The target is UPF0235 protein GH150_05605.

Target sequence (residues cited without a prefix): MRVKVRVQPKAAREEVMEQLDGTLKVKTTAPPVKGAANRACIELLAKHFGVKRSNVRIIAGHTSRDKIVEVIGTNQV

Starting antibody Fv (heavy chain H: and light chain L:, each numbered sequentially): VH: EVQLQQSGAELVRAGSSVKMSCKASGYISEFTPINWVKQRPGQGLEWIGYILIYSGYTKYNEKFKGKTTLTVDKSSSTAYMQLRSLTSEDSAVYFCARIDADLGIYGMDYWGQGTTLTVSS VL: DIQMTQTTSSLSASLGDRVTISCRASQDIDGYLNWYQQKPDGTVSLLIYYASNLFSGVPSRFSGSGSGTDYSLTISNLEQEDIATYFCQQSESLPGTFGGGTKLEIK

Predicted starting complex, target first:
């Protein structure tokens, strides 16, 4: 499954919020350094979807707050 | 041109189940959720949930978990909503509507015509 | 859940009038506020998305404004076809909650 993601680095707390259009807002305490924010995003999404980190992959927008992320093996809530 | 065609009106007995459909034509992508909305007179509009046609990924309003199951047939671009254990509170018009995340439109830009459900005792 | 309040449940106005319909969110929704029109025959259509953007094909006499928790829909030069019920909806977070609606009648 592919989802649209918007990352907010240096947030006060970590959070994954689902919006009505299917976009995920990912708030992270990680600094706005590319590798740190991307790694935090992958960890938060893996936890949110209940999958391994290796099943979460940024496929577009590696240097942008706006990303497309592939998630494999999602369980429905 | 995007169109959402819903199945016809239903008259069903309390305690039974019903399954209604929403056929999408025109542009639908992996980022286009098909939403379901309930309208009872005097209750306004309630968001039930959405489904992504290509992945089958669903999200539900917690109020409707246990009552509602959303499914999809991606070969026909058709979303389905099943309601179980029907009561008079389930009598309503049910709409399907899409959101197009690809266009940055954050609202439900195309709506089906609605399916009227009447639950009899 | 974010609560959406439309304090005016019904409204009467004359042709050519300017009317404003208010919508308040229980918390900041960052401009993710949509307006819908429901005609008497039950058909629903999008008017305004993201607080102030006019959806394609919607007459320019419709406009939206607001930020944070307070939003409004304005209809200028009211026409007979504007007889409808108007709903706001927040799209910031799930569940995408609607306001209670404002029924507009032409006197």
């Amino acid at each position: 499954m592919r989802v649209k993601v918007r990352v907010q680095p240096k947030a006060a707390r970590e959070e994954v919020m689902e919006q009505l259009d299917g976009t995920l807002k990912v708030k992270t305490t990680a600094p706005p350094v590319k590798g740190a924010a991307n790694r935090a995003c992958i960890e938060l999404l893996a936890k949110h979807f209940g999958v391994k980190r290796s099943n979460v992959r940024i496929i577009a927008g590696h240097t942008s707050r706006d990303k497309i992320v592939e998630v494999i093996g999602t369980n429905q809530v | 041109e995007v169109q959402l065609q819903q199945s016809g009106a239903e008259l069903v007995r309390a305690g039974s189940s019903v399954k209604m459909s929403c056929k999408a034509s025109g542009y639908i992508s992996e980022f286009t959720p098909i939403n379901w909305v309930k309208q009872r007179p005097g209750q306004g509009l309630e968001w039930i949930g959405y489904i992504l046609i290509y992945s089958g990924y669903t999200k539900y309003n917690e109020k409707f978990k246990g009552k509602t199951t959303l499914t999809v047939d991606k070969s026909s671009s058709t979303a389905y909503m099943q309601l179980r254990s029907l009561t008079s509170e389930d009598s309503a018009v049910y709409f399907c509507a899409r959101i197009d995340a690809d266009l940055g439109i954050y609202g439900m830009d195309y709506w089906g015509q609605g399916t009227t459900l009447t639950v009899s005792s | 859940d974010i609560q959406m309040t439309q304090t005016t449940s019904s409204l009467s106005a004359s042709l050519g009038d300017r009317v404003t319909i208010s919508c308040r969110a229980s918390q900041d929704i960052d401009g993710y506020l949509n307006w819908y029109q429901q005609k008497p025959d039950g058909t629903v259509s999008l008017l305004i998305y993201y607080a102030s953007n006019l959806f394609s094909g919607v007459p320019s006499r419709f406009s939206g404004s607001g930020s944070g928790t307070d939003y409004s829909l304005t209809i200028s030069n009211l026409e007979q076809e504007d007889i409808a019920t108007y709903f706001c909806q927040q799209s910031e977070s799930l569940p995408g909650t609607f306001g209670g609606g404002t029924k507009l009648e032409i006197k």

All structures and binding changes here are computed predictions, not measurements.

H:Y50D + L:Y32E is predicted to impair binding. L:E32 gains a salt bridge to R6 and a hydrogen bond to Q19, but H:D50 gives up the tyrosine's contact with G22 and only grazes L20. Nearby, H:Y57 and H:K59 lose their hydrogen bond and salt bridge to E18. These losses may outweigh the gains, and the starting design remains the parent sequence.

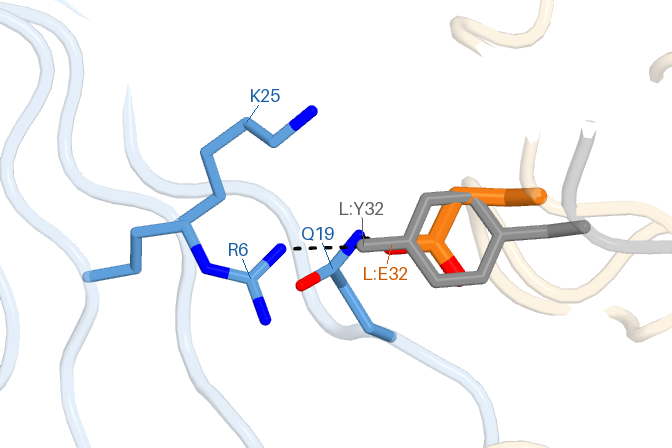
L:Y32E with R6, Q19 and K25, showing the old side chain in gray, the new one in orange and target residues in blue. Only one of the repeated predictions is pictured each time, with dashes for its possible hydrogen bonds; some don't hold up in repeat predictions, and the text doesn't count them.

H:Y50Q + H:Y57L scores above the parent sequence and replaces it. H:Q50 trades contact with G22 for a hydrogen bond to the L20 backbone, which its neutral amide can donate and an aspartate ordinarily cannot. H:L57 keeps M1 but loses F49 and E18. L:S91 gains a backbone hydrogen bond to L20, though that also appeared in the previous mutant. The bond from H:Q50 is a plausible source of the gain, but neither swap is isolated.

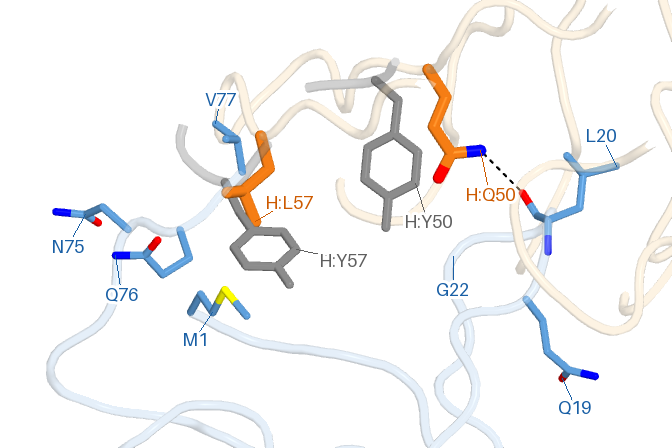
H:Y50Q + H:Y57L with M1, Q19, L20, G22 and Q76.

L:Y32A + L:S91D is expected to be a much weaker binder and is dropped. The mutant has no reliable modelled complex, so only the old contacts offer clues. Alanine removes the ring that rests against Q19, while aspartate puts a charge where L:S91 meets the hydrophobic L20.

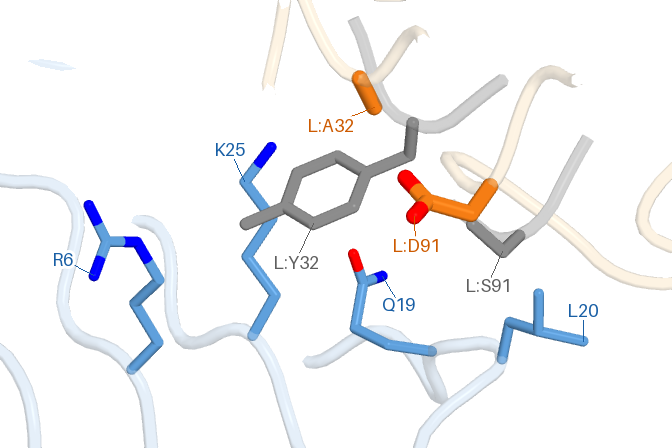
L:Y32A + L:S91D with R6, Q19, L20 and K25.

H:I99V + L:S93K brings a predicted gain and becomes the parent sequence. The smaller valine in CDR-H3 still lies against L20 and D21. The lysine, like the serine before it, only brushes M17 and E18, and now E15 too. Elsewhere, H:L57 picks up Q76 and H:A101 loses a backbone hydrogen bond to K4. A positive charge near two glutamates may help, but the contacts do not clearly explain the gain.

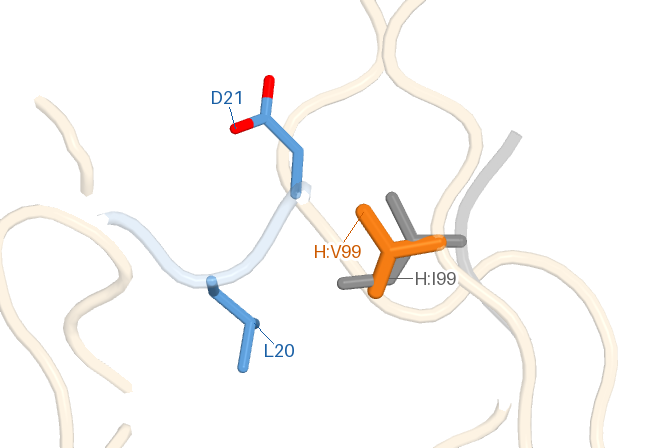
H:I99V with L20 and D21.

L:D30Q + L:Q89Y + L:S91F + L:E92S scores far below the parent sequence, and its placement on the target is uncertain. It removes both acids that pair with K25, along with the L:E92 side chain that reaches M17 and Q19. It also brings large rings to L:89 and L:91, beside L20. Lost charge pairing and crowding are both plausible causes.

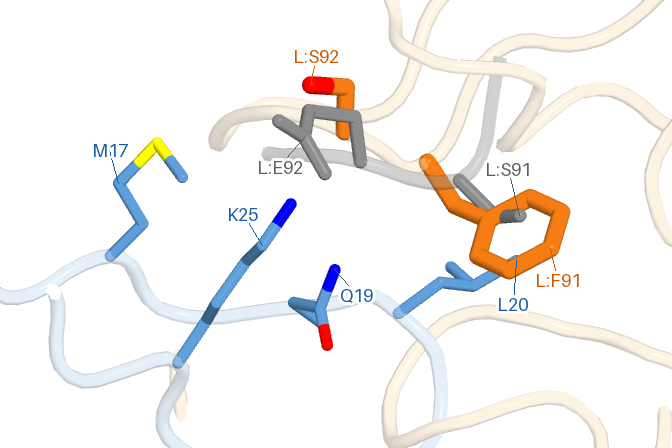
L:S91F + L:E92S, overlaid on the earlier design's pose, with M17, Q19, L20 and K25.

H:L57Y + L:Y32F leaves predicted binding about the same. The restored tyrosine adds F49 to the leucine's contacts with M1 and Q76, and neighboring H:S55 and H:T58 engage M1 and Q76 respectively. L:F32 lies against Q19 as the tyrosine did, suggesting that the hydroxyl is dispensable. The broader contact brings no clear benefit, and the parent sequence stays.

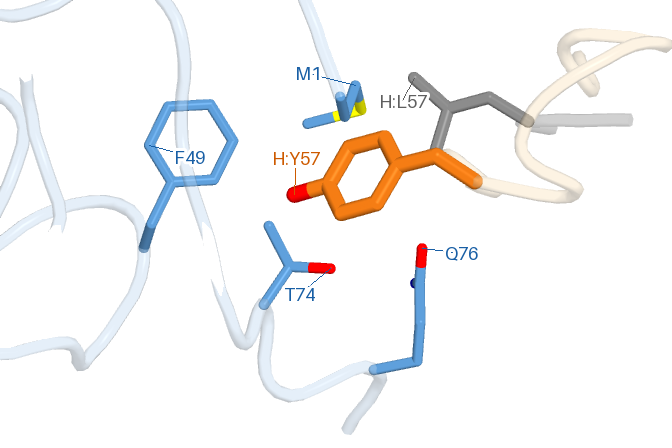
H:L57Y with M1, F49, T74 and Q76.

H:L57V + H:A101G + H:D102G + L:G96F is predicted to impair binding severely, with no dependable pose. The glycines remove side chains that meet D21 and K4 and may loosen CDR-H3, while valine shortens the reach toward M1. Phenylalanine adds bulk where L:G96 sits just beside L20. No single swap can be blamed.

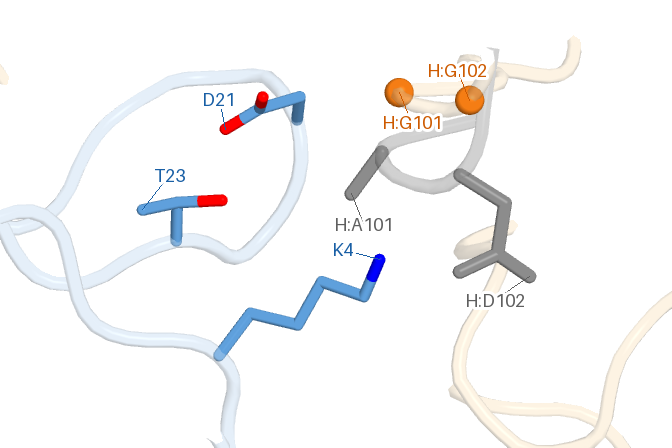
H:A101G + H:D102G, overlaid on the earlier design's pose, with K4, D21 and T23.

H:V99K + H:A101N + L:D30Y + L:S91Y gives a large predicted loss, and the complex cannot be modelled reliably. Lysine and asparagine replace small nonpolar residues facing L20 and D21, and L:Y30 cannot keep the salt bridge to K25. L:Y91 again puts a ring beside L20, where there may be room only for something small.

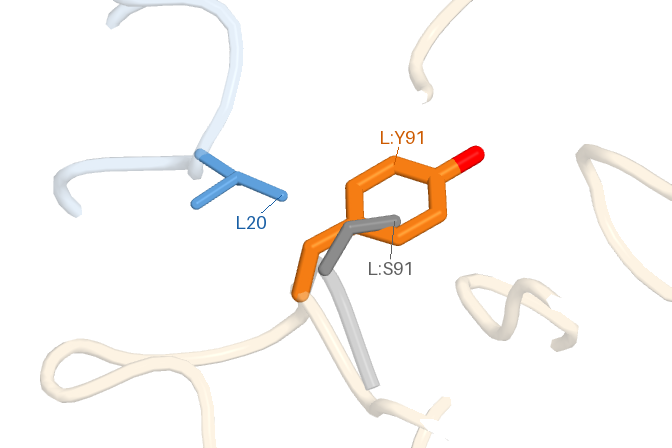
L:S91Y, overlaid on the earlier design's pose, with L20.

L:D30N + L:K93L is expected to be a weaker binder and is set aside. Asparagine has nearly the shape of aspartate but no charge, and the salt bridge to K25 fades to a glancing contact. Leucine makes firmer contact with M17 but removes the positive charge near E15 and E18. Together they suggest that matching charges here is worth more than the added hydrophobic contact.

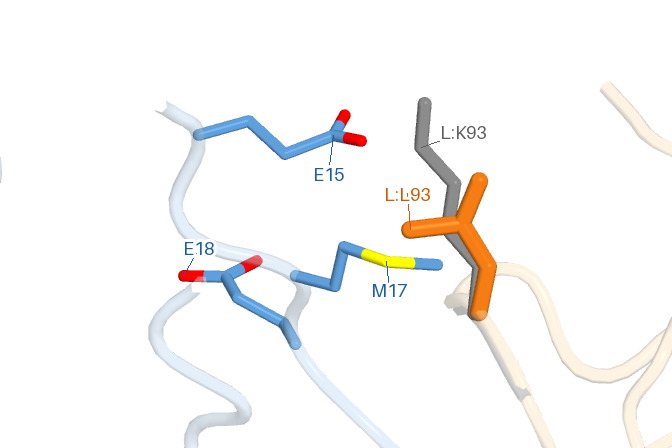
L:K93L with E15, M17 and E18.

H:T58A + H:D102E scores level with the parent sequence, which is kept. Position H:58 shifts from light contact with Q76 to light contact with V77. The longer glutamate retains the charge but loses the salt bridge to K4, while H:A101 regains its backbone hydrogen bond to that residue. The salt bridge therefore seems dispensable or easily compensated.

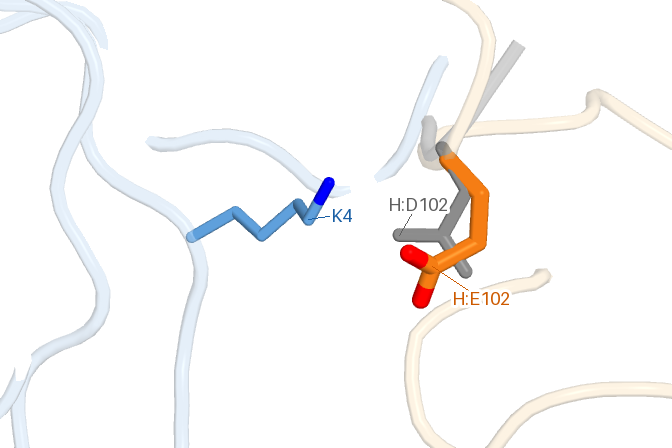
H:D102E with K4.

H:D102L + L:L94P is predicted to weaken binding greatly and yields no trustworthy pose. In the parent sequence, L:L94 lies along E18, Q19 and L20 and forms a backbone hydrogen bond with E18. Proline has less reach and no backbone NH, so it could disrupt both. That seems a likelier cause than losing the K4 salt bridge, although leucine at H:102 may carry its own cost.

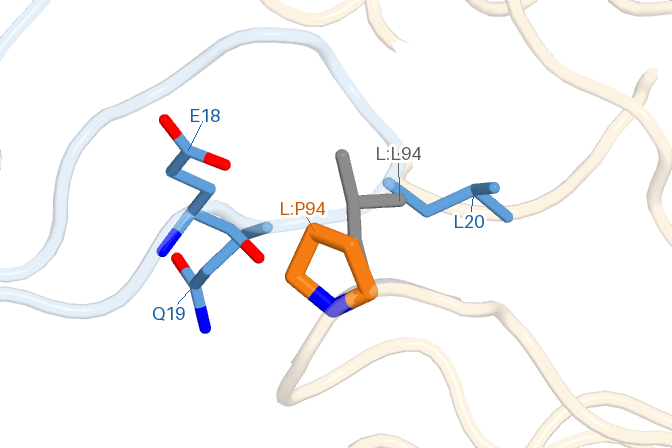
L:L94P, overlaid on the earlier design's pose, with E18, Q19 and L20.

H:P33N + H:L57Y + H:D102Q + L:Y32F is predicted to improve binding and becomes the parent sequence. H:Y57 spreads over M1, F49, T74 and Q76, H:L52 and H:S55 close on M1, and L:F32 keeps Q19. H:N33 only skims D21 and G22, where proline sat against D21, and H:Q102 gives up the K4 salt bridge. Since H:L57Y + L:Y32F was neutral alone, the gain appears to need at least one of the other two swaps. Their own contacts do not show why.

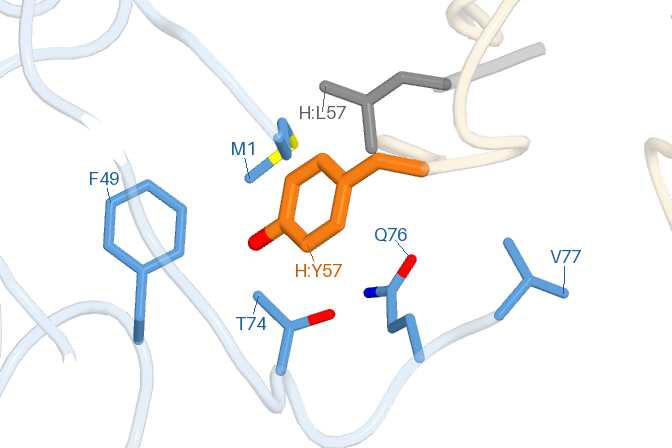
H:L57Y with M1, F49, T74, Q76 and V77.

H:L52I + L:L94Y scores far below the parent sequence, with no well-defined binding mode. Isoleucine moves the branch point of a side chain that contacts M1. Tyrosine is the more drastic swap, and its ring may not fit the space L:L94 fills along E18 to L20. Both substitutions at L:94 accompany large predicted losses, though neither is tested alone.

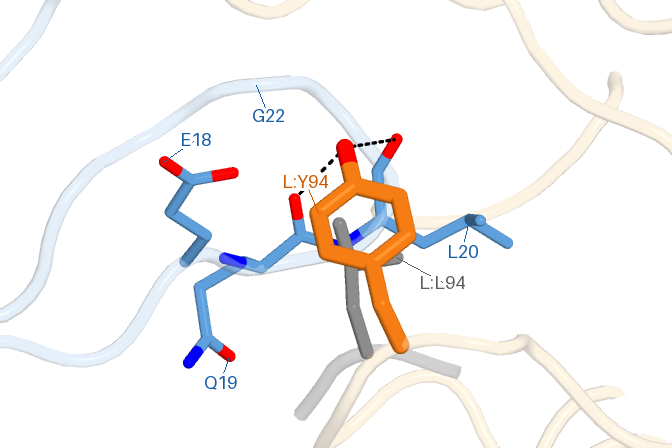
L:L94Y with E18, Q19, L20 and G22.

H:Q50L + H:A101L + L:F32V + L:G96D is expected to be a far weaker binder, and its position on the target is unresolved. H:L50 cannot make the side-chain hydrogen bond to L20, H:L101 may crowd K4 and D21, and L:V32 removes the ring against Q19. L:D96 also puts a charge next to L20. Any of these could contribute.

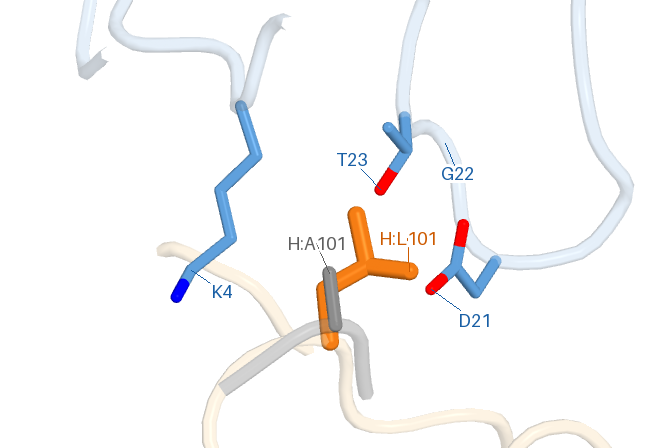
H:A101L, overlaid on the earlier design's pose, with K4, D21, G22 and T23.

H:E30W + H:A101S makes little difference to predicted binding and is not carried forward. Tryptophan loses the glutamate's salt bridge to R2 and keeps only a faint contact, so that pairing appears nonessential. Serine preserves alanine's contacts with K4 and D21, consistent with a site that accepts small side chains.

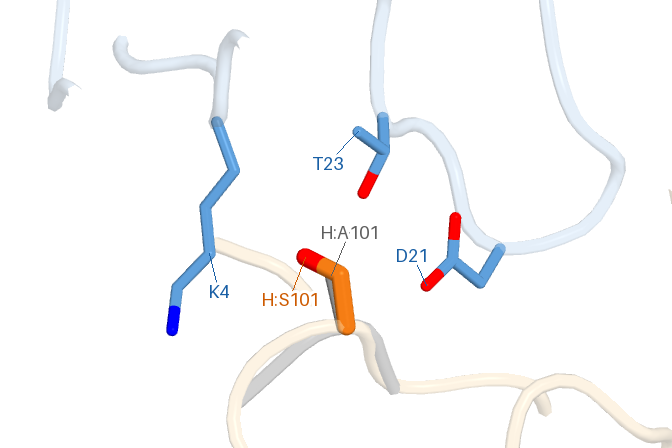
H:A101S with K4, D21 and T23.

The best design carries H:P33N + H:Y50Q + H:I99V + H:D102Q + L:Y32F + L:S93K, with H:57 back at its original tyrosine. It is predicted to bind far better than the start, with a confidently modelled interface.

Final sequence: VH: EVQLQQSGAELVRAGSSVKMSCKASGYISEFTNINWVKQRPGQGLEWIGQILIYSGYTKYNEKFKGKTTLTVDKSSSTAYMQLRSLTSEDSAVYFCARVDAQLGIYGMDYWGQGTTLTVSS VL: DIQMTQTTSSLSASLGDRVTISCRASQDIDGFLNWYQQKPDGTVSLLIYYASNLFSGVPSRFSGSGSGTDYSLTISNLEQEDIATYFCQQSEKLPGTFGGGTKLEIK

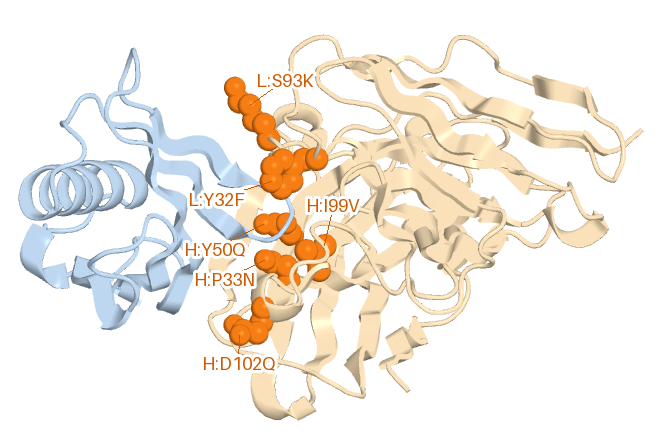
The final complex, with the target in pale blue, the binder in pale orange and side chains that differ from the start as orange spheres.

The predictions favor a binder built around the target's M17 to D21 stretch, especially L20. Hydrophobic side chains at H:W47, H:V99, H:M108 and L:L94 surround that leucine. H:Q50 and L:S91 hydrogen-bond to its backbone, and L:L94 to that of E18. Around this core, the favored pattern is acids at L:30 and L:92 for K25, lysine at H:59 for E18, lysine at L:93 near the same acidic patch, and an aromatic ring at L:32 against Q19.

H:F31, never varied, covers R2, V3, K4 and I68. Leucine or tyrosine suits H:57 against M1, and alanine or serine suits H:101. The salt bridges to R2 and K4 appear optional.

The changes to avoid are bulk or charge at L:91 and L:96, replacement of L:L94, and loss of the acids facing K25. These cautions come from combined swaps, so they point to sensitive regions more firmly than to individual residues.